Researcher: The target is the phage gp6-like head-tail connector protein from Acinetobacter.

Target sequence: MSEELVTLESAKFQLRVLHNREDAHIRLLIKAALKHIENFLDKPLVDVCVDGVLPEDLQYAALLIIGDLHNNRESQVVGTIMTTNKTLENLMMPYRKMGI

Starting minibinder sequence: SLREVMAKMREYIRLIRKGIDPKRAEQLFNEITEYIKNSPDLQRGFIAMLINSVKSKERLINALTLLVPHLSEDNREGLKEYIKRLKQ

A model of the two together, with the target as the first chain:
């Protein structure tokens, strides 16, 4: 409960989903988005949190990934989108080199 | 720039979460809303950040309500509906 870095409700608002029929799927998308960011940073997301809140740049990055995943159900297509998305990289890159 | 507005959003949300420094919060709110007024995607992002970060239901409702008139038509209607559900 206290460690929900991207809430179901925030993701549903991002996706413009007003019903509950996709809740389980959207929770999987949230997990996938956070894992993608964590892999990009090469460190646990808790290491960049402040007061249990993921920095807003990374929240937005997660929401962009969730949106892309929701529009596309193929992981291969998602991987291609992530590779070419300059906005997503700009949001995440500052947190990748923290500590240098 | 996107980095600058994200930093302003972060500080604004921090002030709202703690319920402190209302004059500074108002200044940041005005700067943020001016920047995002023509970007429906950033508007939705800001709303989502508030939902994720402001745990006090009362403070969340207040912050979201202030934001409504600064949104594009689609986002405005969506947020009004969300606020209505939040009050139930």
């Amino acid at each position: 409960m206290s460690e929900e870095l991207v809430t179901l409700e925030s993701a549903k608002f991002q996706l413009r989903v007003l019903h509950n029929r996709e809740d389980a799927h959207i929770r999987l998308l949230i997990k996938a988005a956070l894992k993608h960011i964590e892999n990009f940073l090469d460190k646990p997301l808790v290491d960049v949190c402040v007061d249990g809140v993921l920095p807003e740049d990374l929240q937005y990055a997660a929401l962009l990934i969730i949106g892309d995943l929701h529009n596309n159900r193929e992981s291969q297509v998602v991987g291609t989108i992530m590779t070419t998305n300059k906005t997503l990289e700009n949001l995440m890159m500052p947190y990748r080199k923290m500590g240098i | 720039s996107l980095r600058e507005v994200m930093a302003k959003m972060r500080e604004y949300i921090r002030l709202i979460r703690k319920g402190i420094d209302p004059k500074r919060a108002e200044q940041l709110f005005n700067e943020i809303t001016e920047y995002i007024k023509n970007s429906p995607d950033l508007q939705r992002g800001f709303i989502a950040m508030l939902i994720n970060s402001v745990k006090s239901k009362e403070r969340l409702i207040n912050a979201l309500t202030l934001l409504v008139p600064h949104l594009s038509e689609d986002n405005r209607e969506g947020l009004k509906e969300y606020i209505k559900r939040l009050k139930q």

Modeller: Every structure and binding effect discussed here is computed, and none is measured.

Researcher: Can you tell me whether the binder replacement N52T damages the interface?

Modeller: Yes, binding likely suffers. Asn52, in the binder's third helix, hydrogen bonds to the target's Thr7, Ser10 and Gln59, including the backbone of Thr7. Threonine keeps only the bond to Ser10 and rests against Gln59. Its short hydroxyl side chain probably cannot span the partners that an amide reaches. The starting design remains the parent, on which the next variant is built.

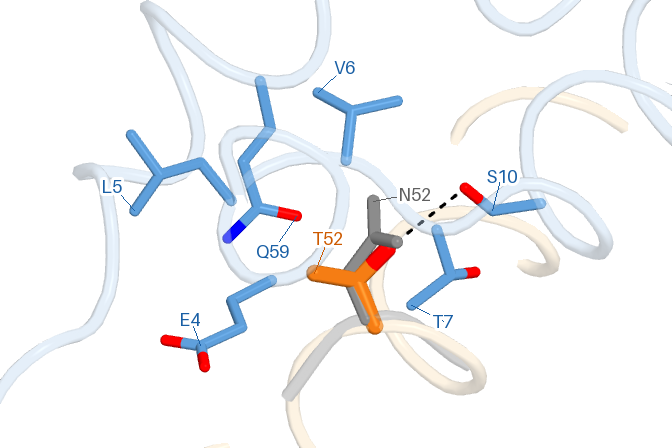
N52T is shown with the old side chain in gray, the new one in orange, and target residues including Thr7, Ser10 and Gln59 in blue. Throughout, dashed lines are the polar contacts of just the one model drawn; the discussion ignores those that don't recur across predictions.

Researcher: Does A7P make the binder stickier?

Modeller: Yes, it is predicted to be stickier, and it becomes the parent. Neither alanine nor proline at this first-helix position holds a steady contact with the target, but the binder's Leu2 now packs against target Tyr60. Proline restricts the backbone and might reshape the start of the helix, so the benefit seems indirect.

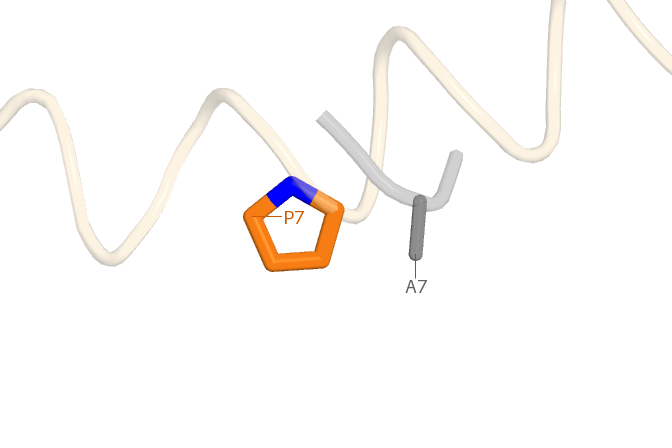
A7P is shown with no target residue near enough to draw.

Researcher: Does S39M raise, lower or preserve binding?

Modeller: It lowers predicted binding sharply, so the parent stays. Ser39 lies in a binder loop with no lasting target contact, yet the methionine variant cannot be placed reliably on the target. The contacts don't explain this, though serine may help the loop hold its shape.

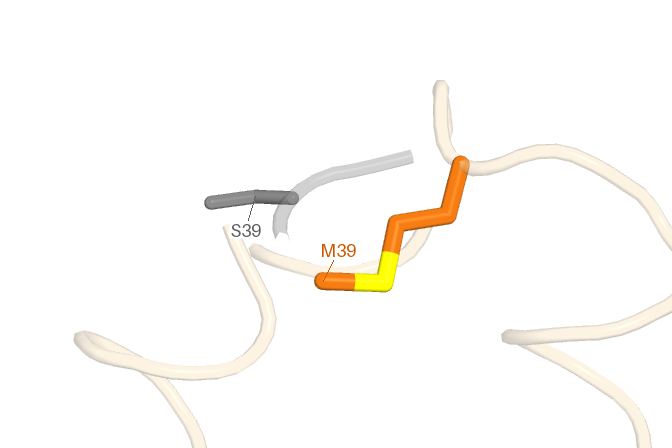
S39M is laid onto the parent's pose, with no target residue near enough to draw.

Researcher: Is E26S/R44Q expected to increase affinity?

Modeller: Yes, an increase is expected, and both replacements carry forward. Binder position 26, in the second helix, has no steady target contact either way. In the third helix, Arg44 lies against the target's Phe13, Gln14 and Arg16, bringing positive charges together. Glutamine still packs with Phe13 and Arg16 and hydrogen bonds to the Phe13 backbone, while the binder's Asn52 gains a bond to the backbone of target Leu5. Relief of repulsion is plausible, but this variant alone cannot divide the credit.

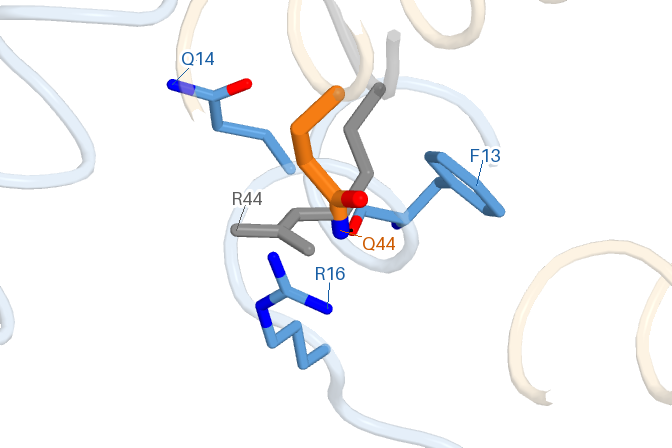
R44Q is shown beside target Phe13, Gln14 and Arg16.

Researcher: Choose one label for N52M: beneficial, detrimental or neutral.

Modeller: Strongly detrimental, by prediction. The parent's Asn52 hydrogen bonds to the target backbone at Leu5 and Thr7 and to the side chains of Thr7, Ser10 and Gln59. With methionine, no trustworthy bound arrangement emerges, presumably because a nonpolar side chain cannot sustain that network. The parent is kept.

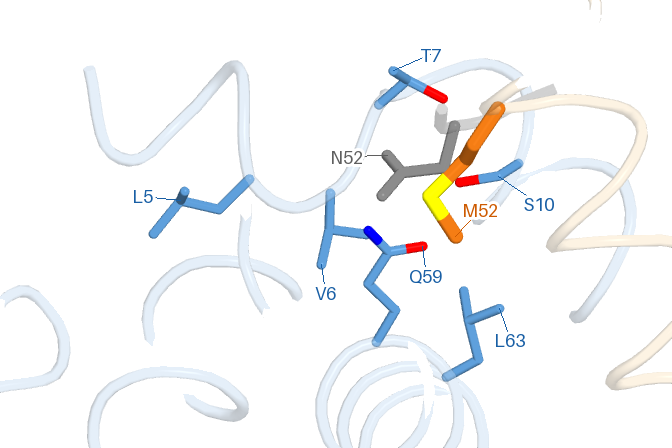
N52M is shown among target residues including Leu5, Thr7, Ser10 and Gln59.

Researcher: Would N52R damage the interface?

Modeller: Yes, predicted binding suffers badly, and Asn52 stays. The binder has no dependable placement, so there are no new contacts to interpret. Arginine donates hydrogen bonds, but asparagine's compact amide both donates and accepts them. Polarity alone apparently does not satisfy this site.

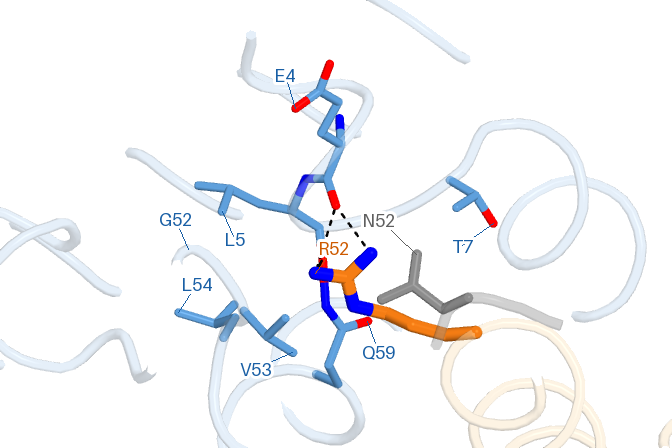
N52R is shown with target residues including Glu4, Leu5, Thr7 and Gln59.

Researcher: Is the binder stickier with Q44A?

Modeller: No, it is modelled as far less sticky, so the parent keeps Gln44. Alanine still touches target Phe13 but loses the bond to its backbone and the packing against Arg16. Elsewhere, the salt bridge from binder Arg17 to target Glu56 disappears, as does the contact of binder Leu42 with target Tyr60. Being uncharged seems insufficient at position 44, where reach and hydrogen bonding probably matter too.

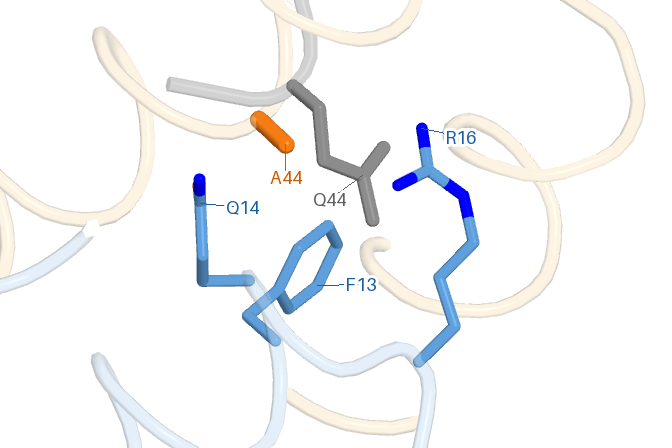
Q44A is shown next to target Phe13, Gln14 and Arg16.

Researcher: Tell me whether G78N raises, lowers or preserves binding.

Modeller: It roughly preserves predicted binding, and the parent is unchanged. Gly78, in the binder's fifth helix, only grazes target Phe13. Asparagine extends toward the target's Arg16 and Leu18 as well, but all these contacts are faint. There appears to be room for a side chain, though this small polar one gains little from it.

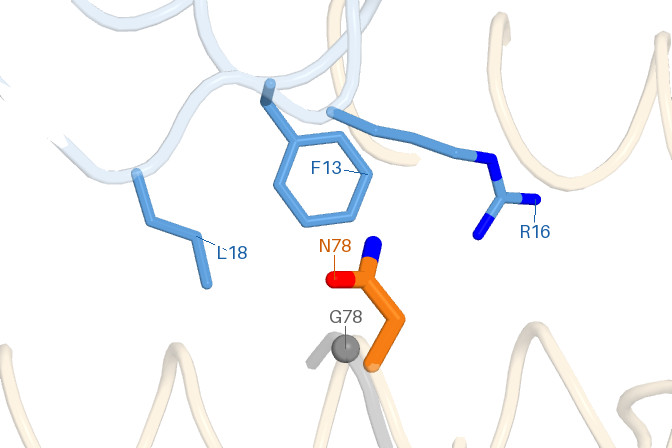
G78N is shown with target Phe13, Arg16 and Leu18.

Researcher: Should we expect higher affinity from R10H/R85Q?

Modeller: No, a large decrease is expected, and neither replacement is kept. Arg10, in the binder's first helix, packs against target Glu56 and forms a salt bridge with Asp57. Histidine keeps the packing and hydrogen bonds to Glu56, but loses the bridge. In the fifth helix, Arg85 has no stable contact, and glutamine merely brushes target Leu18. The binder also loses Arg17's salt bridge and some packing around Asn52. Removing positive charge near an acidic patch could hurt, but the two replacements cannot be separated here.

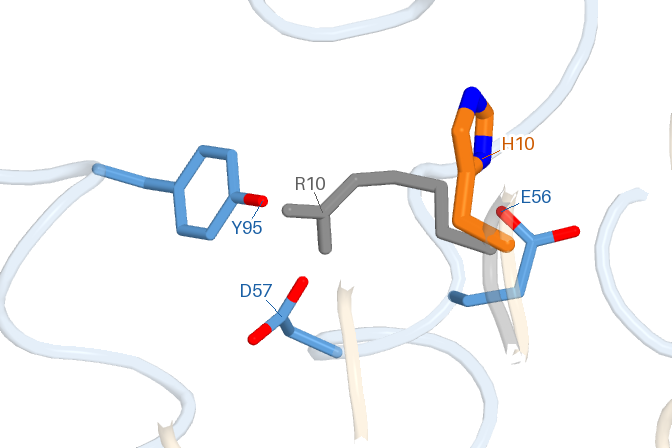
R10H is shown near target Glu56, Asp57 and Tyr95.

Researcher: Would you call I13Y beneficial, detrimental or neutral?

Modeller: Detrimental in the predictions, so the parent stands. Ile13, in the binder's first helix, rests on target Glu56, whereas tyrosine finds no steady partner. Binder Arg10 gains a salt bridge to Glu56, but binder Ser53 loses its hydrogen bond to target Gln59, and Leu2 leaves target Tyr60. The bulky ring may shift how the helices sit.

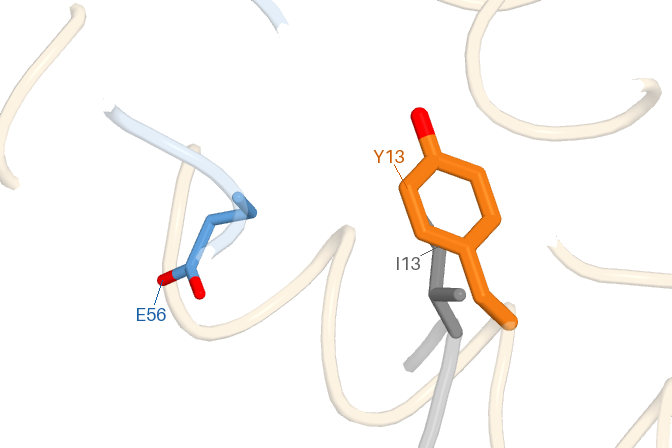
I13Y is shown beside target Glu56.

Researcher: Does A48P harm the interface?

Modeller: Yes, predicted binding suffers greatly, and the variant is dropped. Ala48, in the binder's third helix, sits against target Leu63. Proline touches the target's Ser10 and Phe13 too, but binder Leu42 and Gln44 lose their packing on target Tyr60 and Phe13, respectively. Proline lacks the backbone hydrogen that helical bonding needs, so within this central helix it probably causes distortion that outweighs the added contacts.

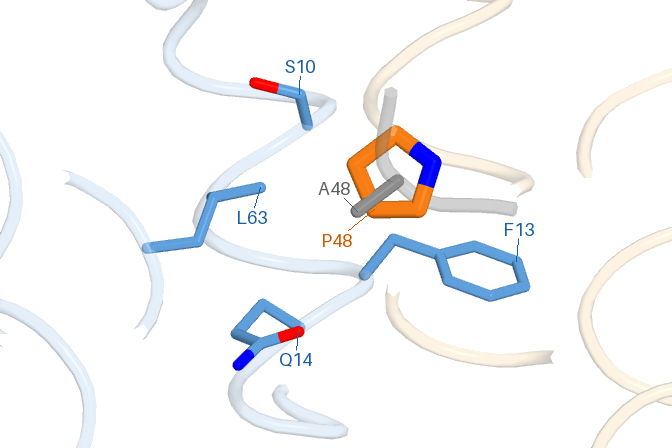
A48P is shown with target Ser10, Phe13, Gln14 and Leu63.

Researcher: Does N52W make the binder stick more tightly?

Modeller: No, it is predicted to be much less sticky, and the parent stays. Asparagine's bonds around target Thr7, Ser10 and Gln59 give way to a complex too uncertain to interpret. Tryptophan's large, rigid ring likely neither fits this polar site nor replaces those bonds.

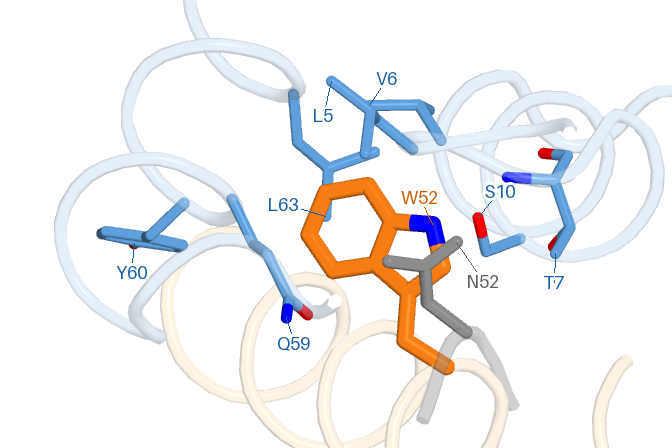
N52W is shown among target residues including Thr7, Ser10, Gln59 and Tyr60.

Researcher: Does Q44R raise binding, lower it or leave it alone?

Modeller: It lowers computed binding, so Gln44 remains. Arginine again puts its charge beside target Arg16 and lacks glutamine's bond to the Phe13 backbone. Binder Ile51 also loses its packing against target Glu9 and Phe13. Because the binder retains Ser26, this reversal isolates position 44 and supports a contribution from glutamine itself to the earlier gain.

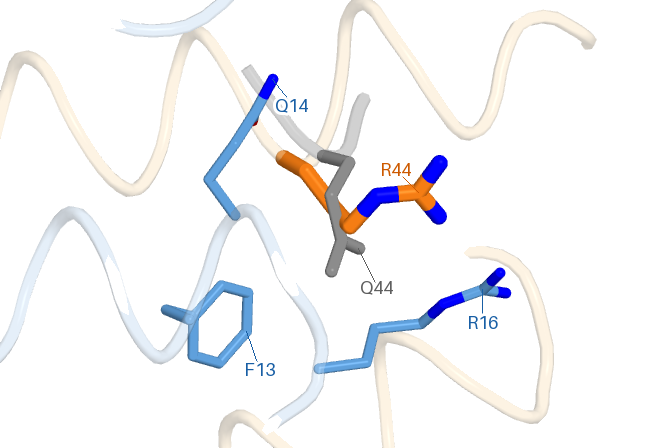
Q44R is shown alongside target Phe13, Gln14 and Arg16.

Researcher: Is R17Q expected to improve affinity?

Modeller: No, a steep decrease is expected, and the parent is retained. Arg17, in the binder's first helix, forms a salt bridge with target Glu56. The shorter, neutral glutamine makes no persistent contact, and binder Asn52 loses its packing against target Gln59. In this parent, the charge pairing seems to help hold the first helix in place.

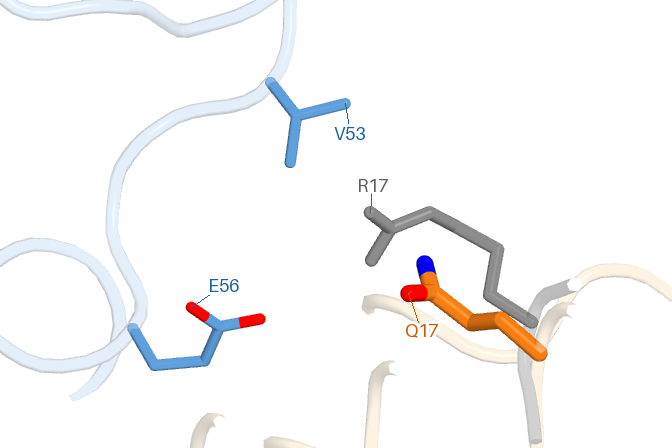
R17Q is shown near target Val53 and Glu56.

Researcher: Which label fits G78L: beneficial, detrimental or neutral?

Modeller: Beneficial, as modelled, and this variant becomes the parent. Where glycine hardly reaches target Phe13, leucine packs against Phe13, Arg16 and Leu18. Nearby, the backbone of binder Asp74 bonds to target Arg16, and binder Glu81 meets target Leu18. Gln44's bond moves from the target backbone at Phe13 to that at Gln14, and Arg17's salt bridge is lost. Since asparagine made little difference at position 78, the gain probably comes from covering this patch with a larger, nonpolar side chain. Leucine may also steady the helix.

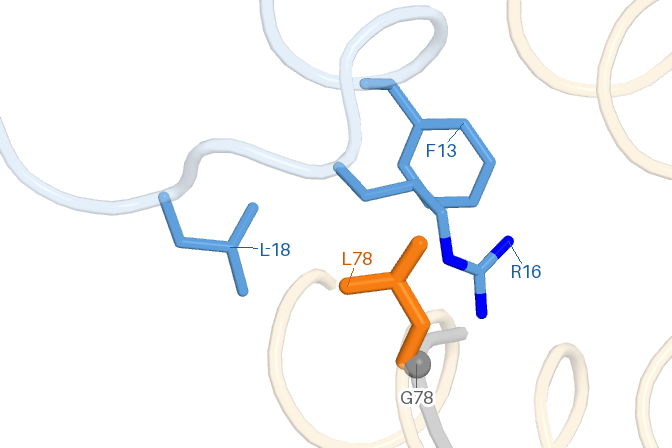
G78L is shown with target Phe13, Arg16 and Leu18.

Researcher: Can you say whether M6R damages the interface?

Modeller: Yes, modelled binding suffers, so Met6 stays. This first-helix methionine lies across the target's Glu56, Asp57 and Tyr60. Arginine forms a salt bridge with Asp57 and touches target Leu91, but gives up Glu56 and Tyr60, while binder Leu2 loses Leu91. The new charge pair apparently does not repay the lost packing.

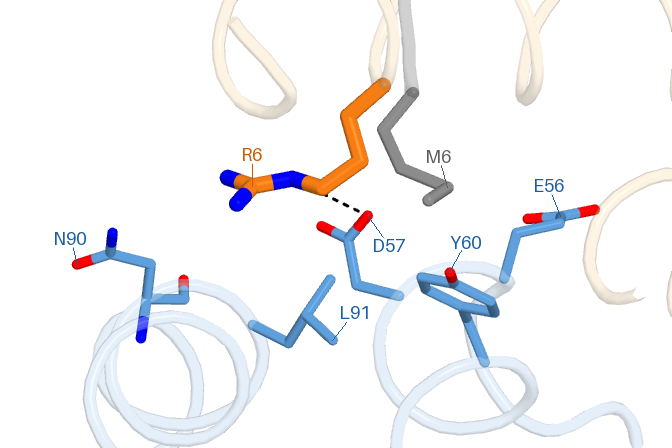
M6R is shown among target Glu56, Asp57, Tyr60, Asn90 and Leu91.

Researcher: Does R10S make the binder any stickier?

Modeller: No, it is predicted to be about equally sticky, and the parent is kept. Serine gives up arginine's salt bridge to target Asp57, but stays against Glu56 and hydrogen bonds to it, which may compensate. Histidine made the same exchange in an earlier parent, so losing that bridge is unlikely to explain the R10H/R85Q result by itself.

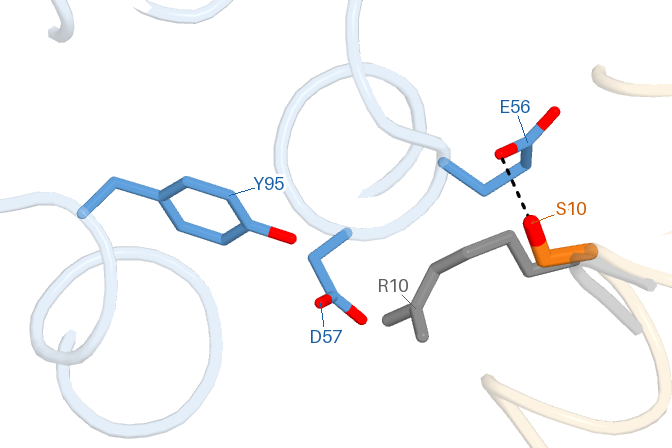
R10S is shown near target Glu56, Asp57 and Tyr95.

Researcher: Which design comes out best overall?

Modeller: The one carrying A7P/E26S/R44Q/G78L. It is predicted to bind far better than the starting design, and its interface is modelled with confidence.

Final sequence: SLREVMPKMREYIRLIRKGIDPKRASQLFNEITEYIKNSPDLQQGFIAMLINSVKSKERLINALTLLVPHLSEDNRELLKEYIKRLKQ

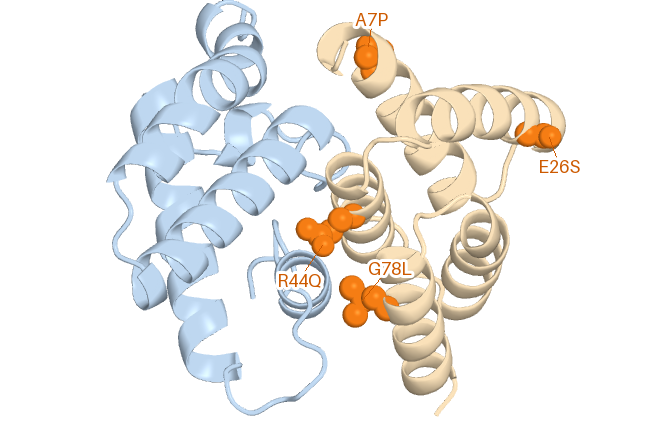
The whole final complex is shown with the target in pale blue, the binder in pale orange, and side chains that differ from the start as orange spheres.

Researcher: What does this target want from a binder?

Modeller: The predictions favor a compact polar anchor with packing on either side. The anchor is binder Asn52, bonded to the target's Leu5 backbone, Thr7, Ser10 and Gln59. Threonine does worse there, and methionine, arginine and tryptophan do far worse.

Around the target's Phe13, Arg16 and Leu18, they favor a neutral, hydrogen-bonding glutamine at binder position 44 and a hydrophobic leucine at 78, with the binder's Ile47, Ile51, Leu79 and Tyr82 also surrounding Phe13. On the other side, the binder's nonpolar Leu2, Met6 and Leu42 cover target Tyr60. Near the target's acidic Glu56 and Asp57, binder position 10 accepts arginine or serine, while 17 favors arginine over glutamine, although its salt bridge is absent from the final model.

The predictions argue against arginine at binder positions 6 and 44, alanine at 44, tyrosine at 13 and methionine in the loop at 39. Proline depends on location: it is favored at position 7, near the start of the chain, and strongly disfavored at 48, within the helix that carries the anchor.